Interviewer: The target is an Lrp/AsnC ligand binding domain-containing protein from Amaricoccus sp.: MICVFIQLRCHPGRTYEVADAIYDREFASELFSTSGDWDLIMKVYIPDDEDVGRFVNERLRDIPHVERSLTTMTFRAF

The starting binder is a nanobody: QVQLVESGGGLVQAGGSLRLSCAASGRTDIIKTMGWFRQAPGKEREFVAAIAVVRTFAYYADSVKGRFTISRDNAKNTVYLQMNSLKPEDTAVYYCAASVRRSFLKFRRGDEAYWGQGTQVTVSS

Predicted structure:
């Protein structure tokens, strides 16, 4: 399993709806609302033999009210 | 069926920190969401923060983002609210709440929650 962080910017007033959709899909292992330019950050574990871009894209496109996403790859936990 | 007991409130100077705890007992197996609300004198009760019981999903009211952190100890059915950089505007009675539903949207409305007794937080200027 590899770990990635995904930050989401949601349509105005829709952050809780996006969060509920992620919660219902059990897509993320952790999900937080955040301050600043992004509305949510989530931690996602992906199988080592998966294409990260395809895995994430296939799972995000069905979530309504997402304006932008940024996926950050990780390599080592300290 | 579900009992919630808050602790950790008190008096603190502006810029200070407090950590609130909420222990759940009884039918804790049915709880899906836990969180905090607050009510200042003469104001309506307002949502502060929520966390999913099964996974680490957390939500914050805009007024507390970056200053407050909600967390949960799964083994003890206890939720914590770490409050940093406290302001006089944070003065309120803080209530722990729990819901059987998997919806943060419905939780923040406060319509269907079990409630604790409340703990006073006072932030002096």
């Amino acid at each position: 399993m590899i770990c990635v962080f995904i930050q989401l910017r949601c349509h105005p007033g829709r952050t809780y709806e996006v969060a509920d959709a992620i919660y219902d899909r059990e897509f993320a292992s952790e999900l937080f609302s955040t301050s600043g330019d992004w509305d949510l950050i989530m931690k996602v574990y992906i199988p080592d033999d998966e294409d990260v871009g395809r895995f994430v894209n296939e799972r995000l496109r069905d979530i309504p009210h997402v304006e932008r996403s940024l996926t950050t790859m990780t390599f080592r936990a300290f | 069926q579900v009992q919630l007991v808050e602790s950790g409130g008190g008096l603190v100077q502006a810029g200070g920190s407090l950590r609130l705890s909420c222990a759940a007992s009884g039918r804790t197996d049915i709880i899906k969401t836990m969180g905090w609300f607050r009510q200042a004198p003469g104001k309506e009760r307002e949502f502060v923060a929520a966390i999913a019981v099964v996974r680490t999903f957390a939500y914050y009211a805009d007024s507390v983002k970056g200053r407050f952190t909600i967390s949960r100890d799964n083994a003890k059915n206890t939720v914590y609210l770490q409050m940093n950089s406290l302001k006089p505007e944070d003065t309120a009675v803080y209530y722990c709440a729990a819901s059987v539903r998997r919806s943060f949207l419905k939780f923040r409305r406060g319509d269907e929650a079990y409630w604790g007794q409340g703990t006073q937080v006072t932030v002096s200027s």

Where do they meet?

Designer: Numbering runs sequentially along each chain, with no antibody scheme. The binder's CDR2 loop pairs backbone to backbone with a target strand at Leu31 and Ser33. Its CDR3 loop lies against a target helix bearing Tyr16, Asp20 and Tyr23. All structures and binding effects here are computed, and none has been tested experimentally. Each mutant is made from the baseline, the best binder so far, and its changes are dropped unless the prediction improves.

Interviewer: Does Ala52→Ile/Tyr59→His improve the modelled fit to the target?

Designer: No, predicted binding worsens greatly. Ala52 rests against target Tyr23, while Tyr59 touches target Tyr16, Ala19, Ser33 and Leu40. The mutant cannot be placed reliably. Isoleucine may crowd Tyr23, but either change could be responsible.

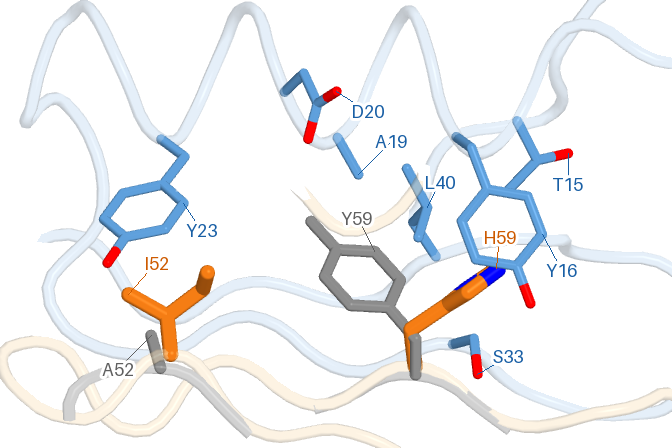
Ala52→Ile/Tyr59→His is overlaid on the baseline pose near target Tyr16 and Tyr23, with old side chains gray, new ones orange and target residues blue. Here and below, any dashes link polar atoms that lie close in one sampled model; the text counts only contacts that most of the models share.

Interviewer: Might Arg55→Gly/Phe57→Met/Arg102→Gly be expected to bind more poorly?

Designer: Yes, much poorer binding is expected. Both arginines form salt bridges with target Glu26, and Phe57 lies between the target's helix and strand. Removing two charges and a ring together leaves no dependable binding position.

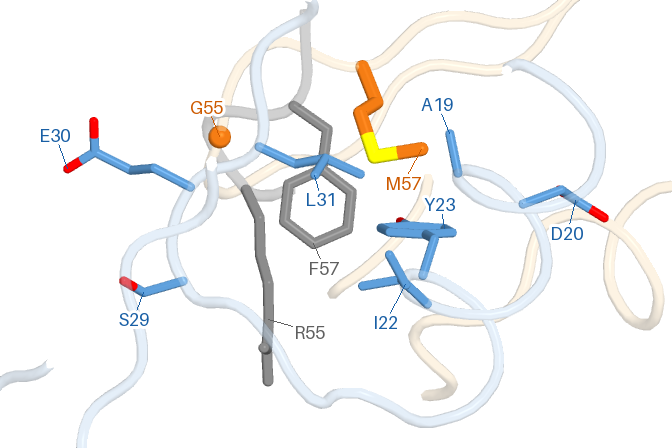
Phe57→Met and Arg55→Gly are shown with target Ile22, Tyr23 and Leu31.

Interviewer: Is Arg108→Val a predicted upgrade over the baseline?

Designer: No, it's a predicted downgrade. Arg108 leans on target Tyr16, and with valine the docking becomes uncertain. In these surroundings, the shorter side chain may cover that ring less well.

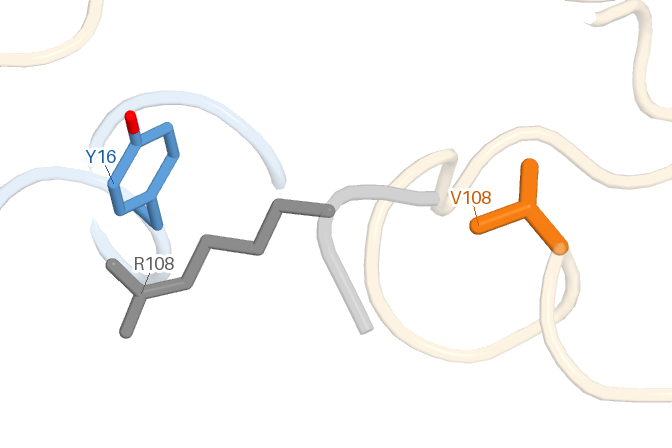
Arg108→Val is overlaid on the baseline pose beside target Tyr16.

Interviewer: Does Thr56→Asn/Phe57→Tyr/Ala58→Leu improve complementarity?

Designer: No, computed binding falls sharply. This stretch pairs with target Leu31 and Ser33, and the mutant has no convincing placement. The new side chains may disturb that pairing, though their effects can't be separated.

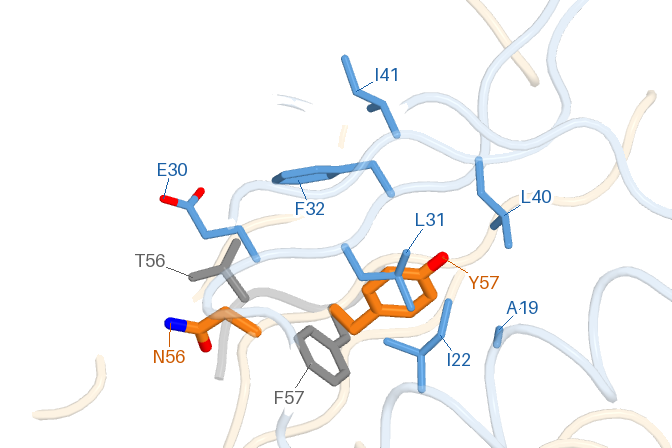
Phe57→Tyr and Thr56→Asn are overlaid on the baseline pose near target Glu30, Leu31 and Phe32.

Interviewer: Would you expect weaker binding from Tyr59→Val/Leu105→Phe/Arg108→Val?

Designer: No, it is predicted to bind better, and becomes the baseline. Val59 keeps target Tyr16 and Ser33 but gives up Ala19 and Leu40. Phe105 touches target Tyr16 and adds Glu17, plus a backbone hydrogen bond to Asp20. Val108 still meets Tyr16, to which binder Tyr60 gains a backbone hydrogen bond. Since Arg108→Val alone is unfavorable, its companions apparently offset it or alter its surroundings.

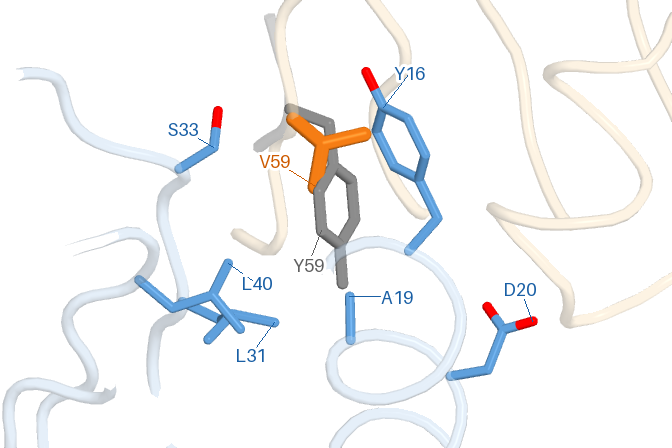
Tyr59→Val is shown with target Tyr16, Ala19, Ser33 and Leu40.

Interviewer: Is Phe57→Val an upgrade in the model?

Designer: No, it's a large predicted downgrade. The ring spans target Ile22, Tyr23, Ala28, Glu30 and Leu31, and without it no clear complex emerges. Valine is also hydrophobic, but probably too short to bridge helix and strand.

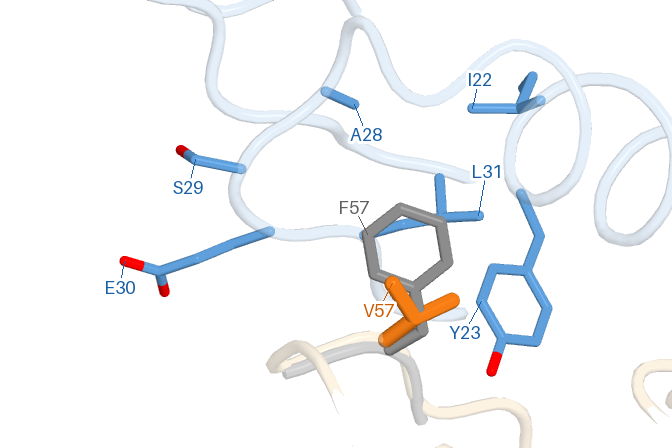
Phe57→Val is shown among target Ile22, Tyr23, Ala28 and Leu31.

Interviewer: Does Lys32→Val/Arg55→Leu make a better match for the target?

Designer: No, predicted binding is far worse, with the placement unresolved. Lys32 hydrogen-bonds through its backbone to target Tyr23, and Arg55 bonds to the target backbone at Tyr23 and Ala28. Leucine's side chain cannot donate such bonds, which may be part of the cost.

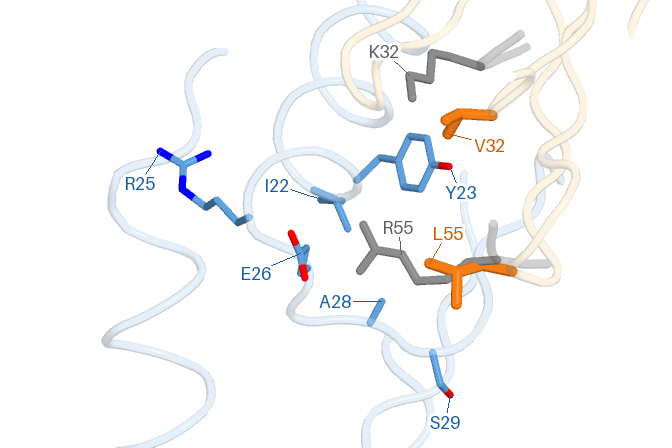
Lys32→Val/Arg55→Leu is shown near target Tyr23, Glu26 and Ala28.

Interviewer: Might Arg55→Ile/Phe57→Tyr/Phe104→Leu be expected to bind less well?

Designer: Yes, far weaker binding is expected. It removes Arg55's hydrogen-bonding group, adds a hydroxyl to ring 57, and takes away the Phe104 ring that lies on target Ala19 and Tyr23. No trustworthy structure shows which matters most.

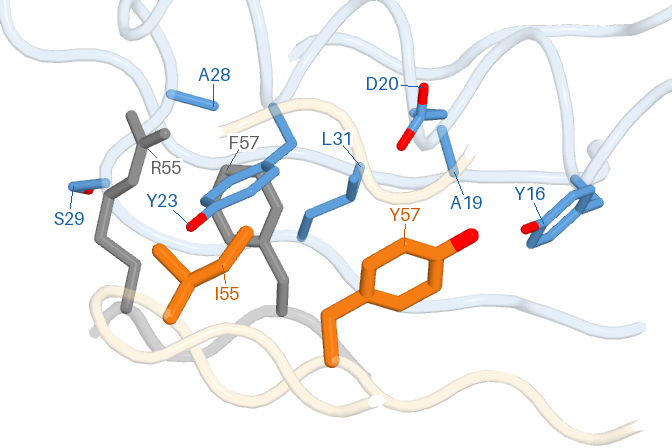
Phe57→Tyr and Arg55→Ile are shown with target Tyr23, Ala28 and Leu31.

Interviewer: Is Thr56→Ala/Val59→Phe/Val108→Phe a predicted step up?

Designer: No, it's a big step down in the model, and the docking is doubtful. Thr56 touches target Glu30 and Phe32, and both valines touch target Tyr16. Alanine offers less packing surface, and two added rings might crowd Tyr16.

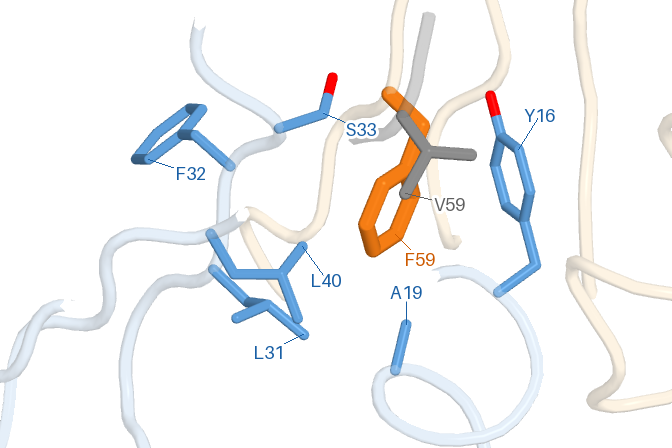
Val59→Phe is shown near target Tyr16, Ser33 and Leu40.

Interviewer: Does Thr56→Asp/Val59→Leu/Phe104→Tyr improve complementarity?

Designer: No, modelled binding worsens greatly. Aspartate would bring a negative charge near target Glu30, while the other changes enlarge side chains facing the helix. Repulsion and crowding are plausible, but there is no settled arrangement to check.

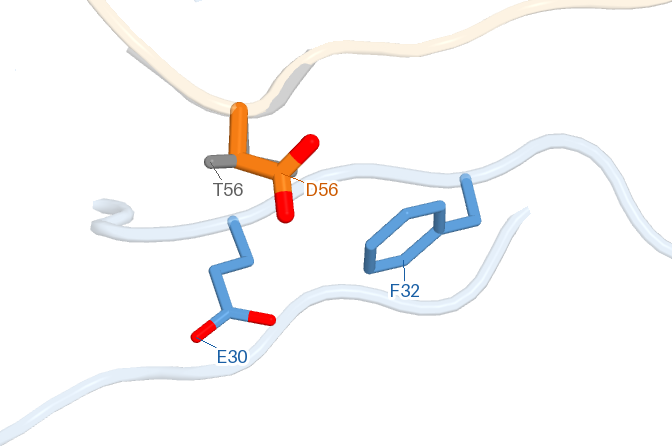
Thr56→Asp is shown beside target Glu30 and Phe32.

Interviewer: Should we expect poorer binding from Phe57→Leu/Arg102→His/Phe104→Leu?

Designer: Yes, the prediction is much poorer. All three original residues touch target Tyr23, and the mutant finds no definite position. Leucines may be poor substitutes for flat rings here, though the histidine could also contribute.

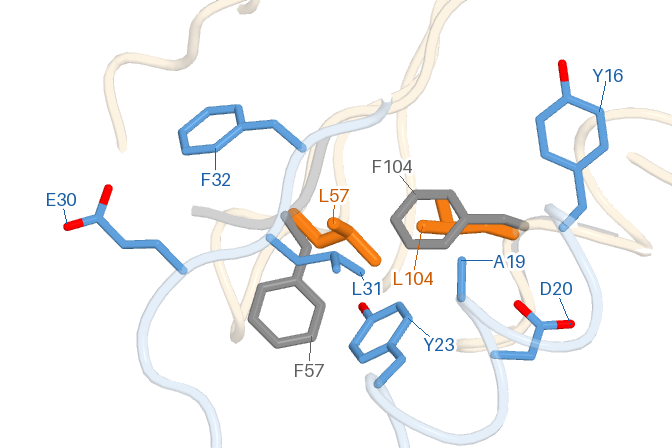
Phe57→Leu and Phe104→Leu are overlaid on the baseline pose near target Ala19, Tyr23 and Leu31.

Interviewer: Is Val54→Thr/Ala58→Tyr a computed upgrade?

Designer: No, it's a predicted downgrade. Val54 only grazes target Tyr23, and threonine makes no lasting contact. Tyr58 preserves the strand pairing and the contact with target Phe32. Elsewhere, some packing is gained, but binder Phe57 loses target Ile22, binder Tyr60 loses its bond to target Tyr16, and binder Asp62 approaches the similarly charged target Asp39. That suggests an unfavorable shift across the interface.

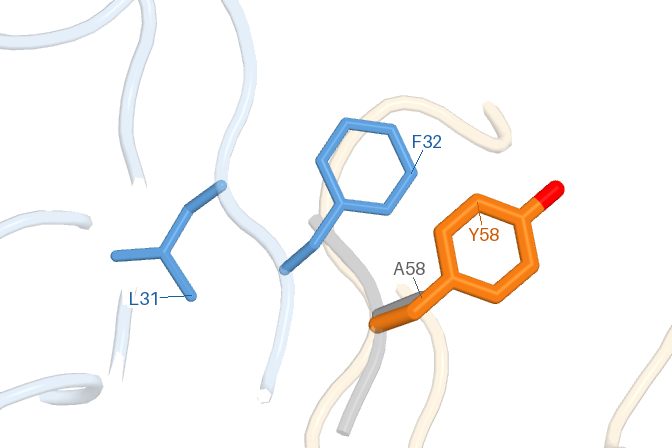
Ala58→Tyr is shown with target Leu31 and Phe32.

Interviewer: Does Ala52→Thr improve the fit?

Designer: Yes, predicted binding improves greatly, and this becomes the baseline. Threonine still rests on target Tyr23. Nearby, binder Val54 gains a backbone hydrogen bond to Tyr23, and binder Arg55 settles against target Tyr23 and Ser29. The slightly larger side chain may seat the loop better, outweighing lost contacts from binder Thr56 to target Glu30 and binder Phe105 to target Tyr16.

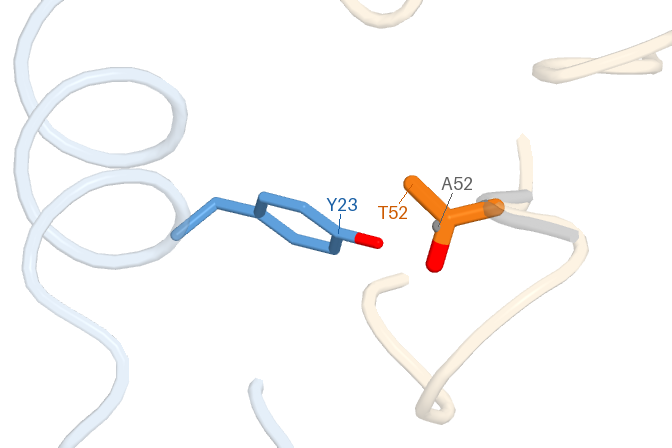
Ala52→Thr is shown beside target Tyr23.

Interviewer: Might Ala58→Gly be expected to bind more weakly?

Designer: Yes, far weaker binding is expected, with no reliable docking. Ala58 makes backbone bonds to target Leu31 and Ser33 and touches Phe32. Glycine could make those bonds, so the lost methyl group or added flexibility is the likely cause.

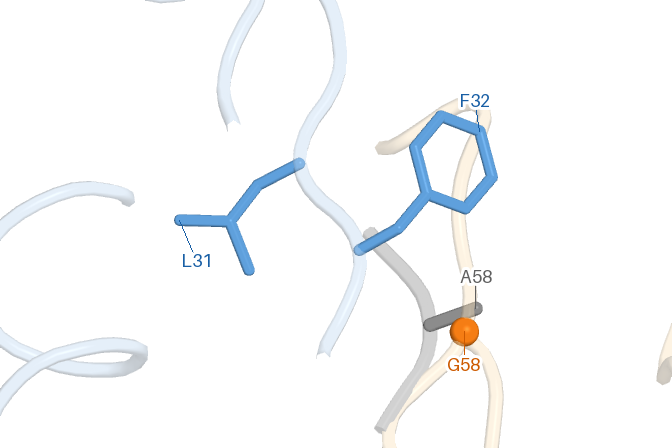
Ala58→Gly is overlaid on the baseline pose by target Leu31 and Phe32.

Interviewer: Is Thr56→Val/Phe57→Met/Arg102→Gly an upgrade in the predictions?

Designer: No, it's a severe predicted downgrade, and the complex is poorly defined. Baseline Arg102 now forms salt bridges with target Asp20 and Asp24, which glycine cannot. But Phe57's ring and the hydroxyl of strand-paired Thr56 also disappear, so the cause is ambiguous.

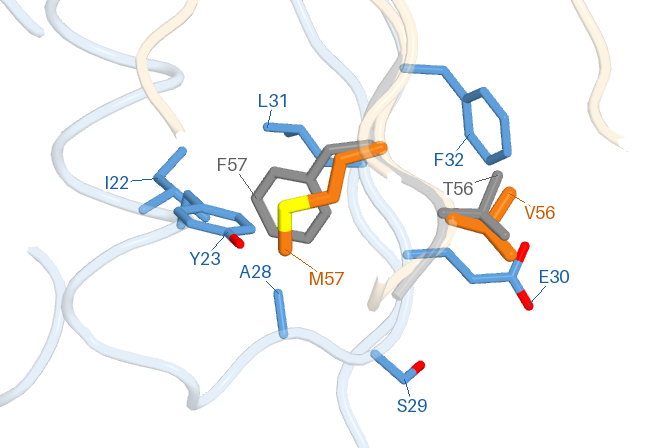
Phe57→Met and Thr56→Val are shown with target Tyr23, Leu31 and Phe32.

Interviewer: Does Phe57→Ile/Phe105→Trp improve complementarity?

Designer: No, computed binding is much worse, and the orientation is uncertain. Branched isoleucine may not fill the ring's space between helix and strand. Tryptophan also adds bulk where Phe105 meets target Glu17.

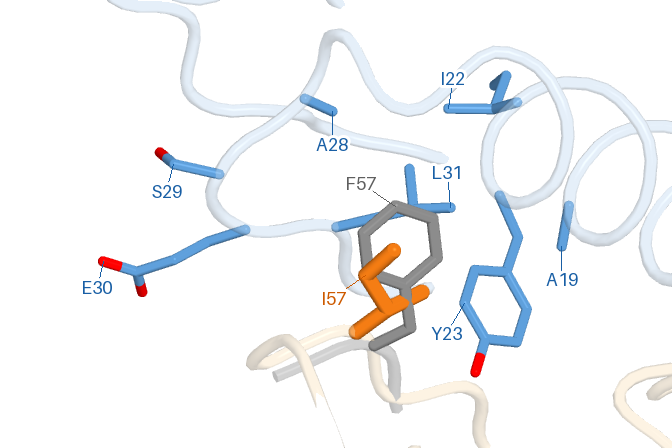
Phe57→Ile is shown among target Ile22, Tyr23 and Leu31.

Interviewer: Would Arg55→Asn/Phe57→His/Ala58→Gly be expected to lose affinity?

Designer: Yes, a large loss is expected, with no clear binding position. Asparagine lacks arginine's reach toward target Tyr23 and Ala28, and histidine is smaller and more polar than phenylalanine. Ala58→Gly is already very costly alone, so this says little about the other two.

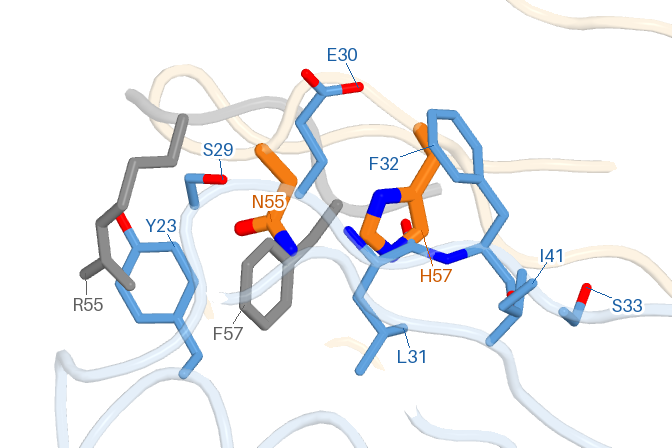
Phe57→His and Arg55→Asn are overlaid on the baseline pose near target Tyr23, Ser29 and Leu31.

Interviewer: Is Phe57→Pro/Phe105→Leu a modelled upgrade?

Designer: No, it's a major predicted downgrade, without a credible complex. Proline removes the aromatic ring and constrains the backbone amid the strand pairing, which could disrupt it. Leucine's effect beside target Glu17 can't be separated out.

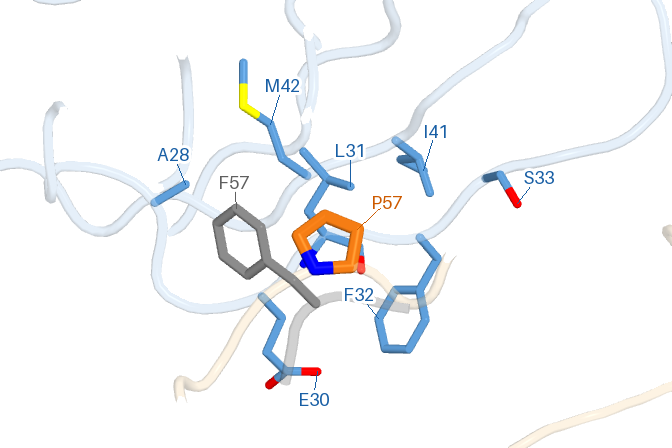
Phe57→Pro is overlaid on the baseline pose near target Glu30, Leu31 and Phe32.

Interviewer: Does Thr33→Ile/Arg102→Gln improve the match to the target?

Designer: Yes, predicted binding improves, and both changes are kept. Binder position 33 has no persistent target contact before or after. Gln102 stays against target Tyr23 but gives up the salt bridges to Asp20 and Asp24. The contacts don't explain this gain.

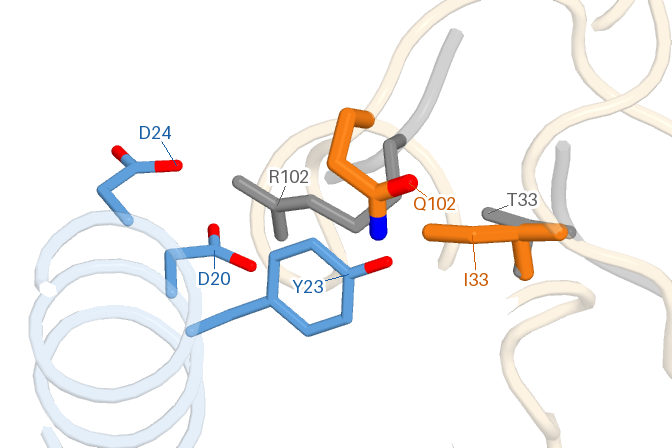
Thr33→Ile/Arg102→Gln is shown with target Asp20, Tyr23 and Asp24.

Interviewer: Which design comes out best overall?

Designer: The one carrying Thr33→Ile/Ala52→Thr/Tyr59→Val/Arg102→Gln/Leu105→Phe/Arg108→Val. It is predicted to bind far better than the start, with a confidently modelled interface. Its sequence is: QVQLVESGGGLVQAGGSLRLSCAASGRTDIIKIMGWFRQAPGKEREFVAAITVVRTFAVYADSVKGRFTISRDNAKNTVYLQMNSLKPEDTAVYYCAASVRQSFFKFVRGDEAYWGQGTQVTVSS

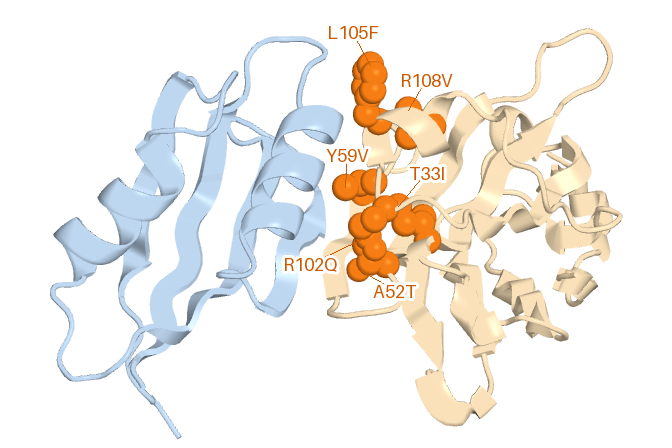
The whole final complex shows the target in pale blue and the binder in pale orange, with side chains that differ from the start as orange spheres.

Interviewer: So what does this target want from a binder?

Designer: The predictions favor backbone pairing from binder Thr56 and Ala58 to the target strand at Ser29, Leu31 and Ser33, with binder Phe57 reaching across to the helix. Around target Tyr23, they favor a small threonine at binder 52, the one isolated change that helps, and retain Arg55 as a long hydrogen-bond donor. Binder 102 also touches Tyr23 but needs no positive charge, at least alongside Ile33.

Along the helix, binder Val59 and Val108 give compact hydrophobic contacts to target Tyr16. The rings of binder Phe104 and Phe105 cover target Tyr16, Ala19 and Glu17, while their backbones and binder Ser103 hydrogen-bond to target Asp20. Support for these choices comes from combinations and modelled contacts.

The predictions argue against glycine at binder 58 and against replacing Phe57. Every mutant lacking that phenylalanine fares far worse, though only valine is tried alone. More tentatively, they discourage bulky side chains at binder 52 or 58 and a negative charge at binder 56.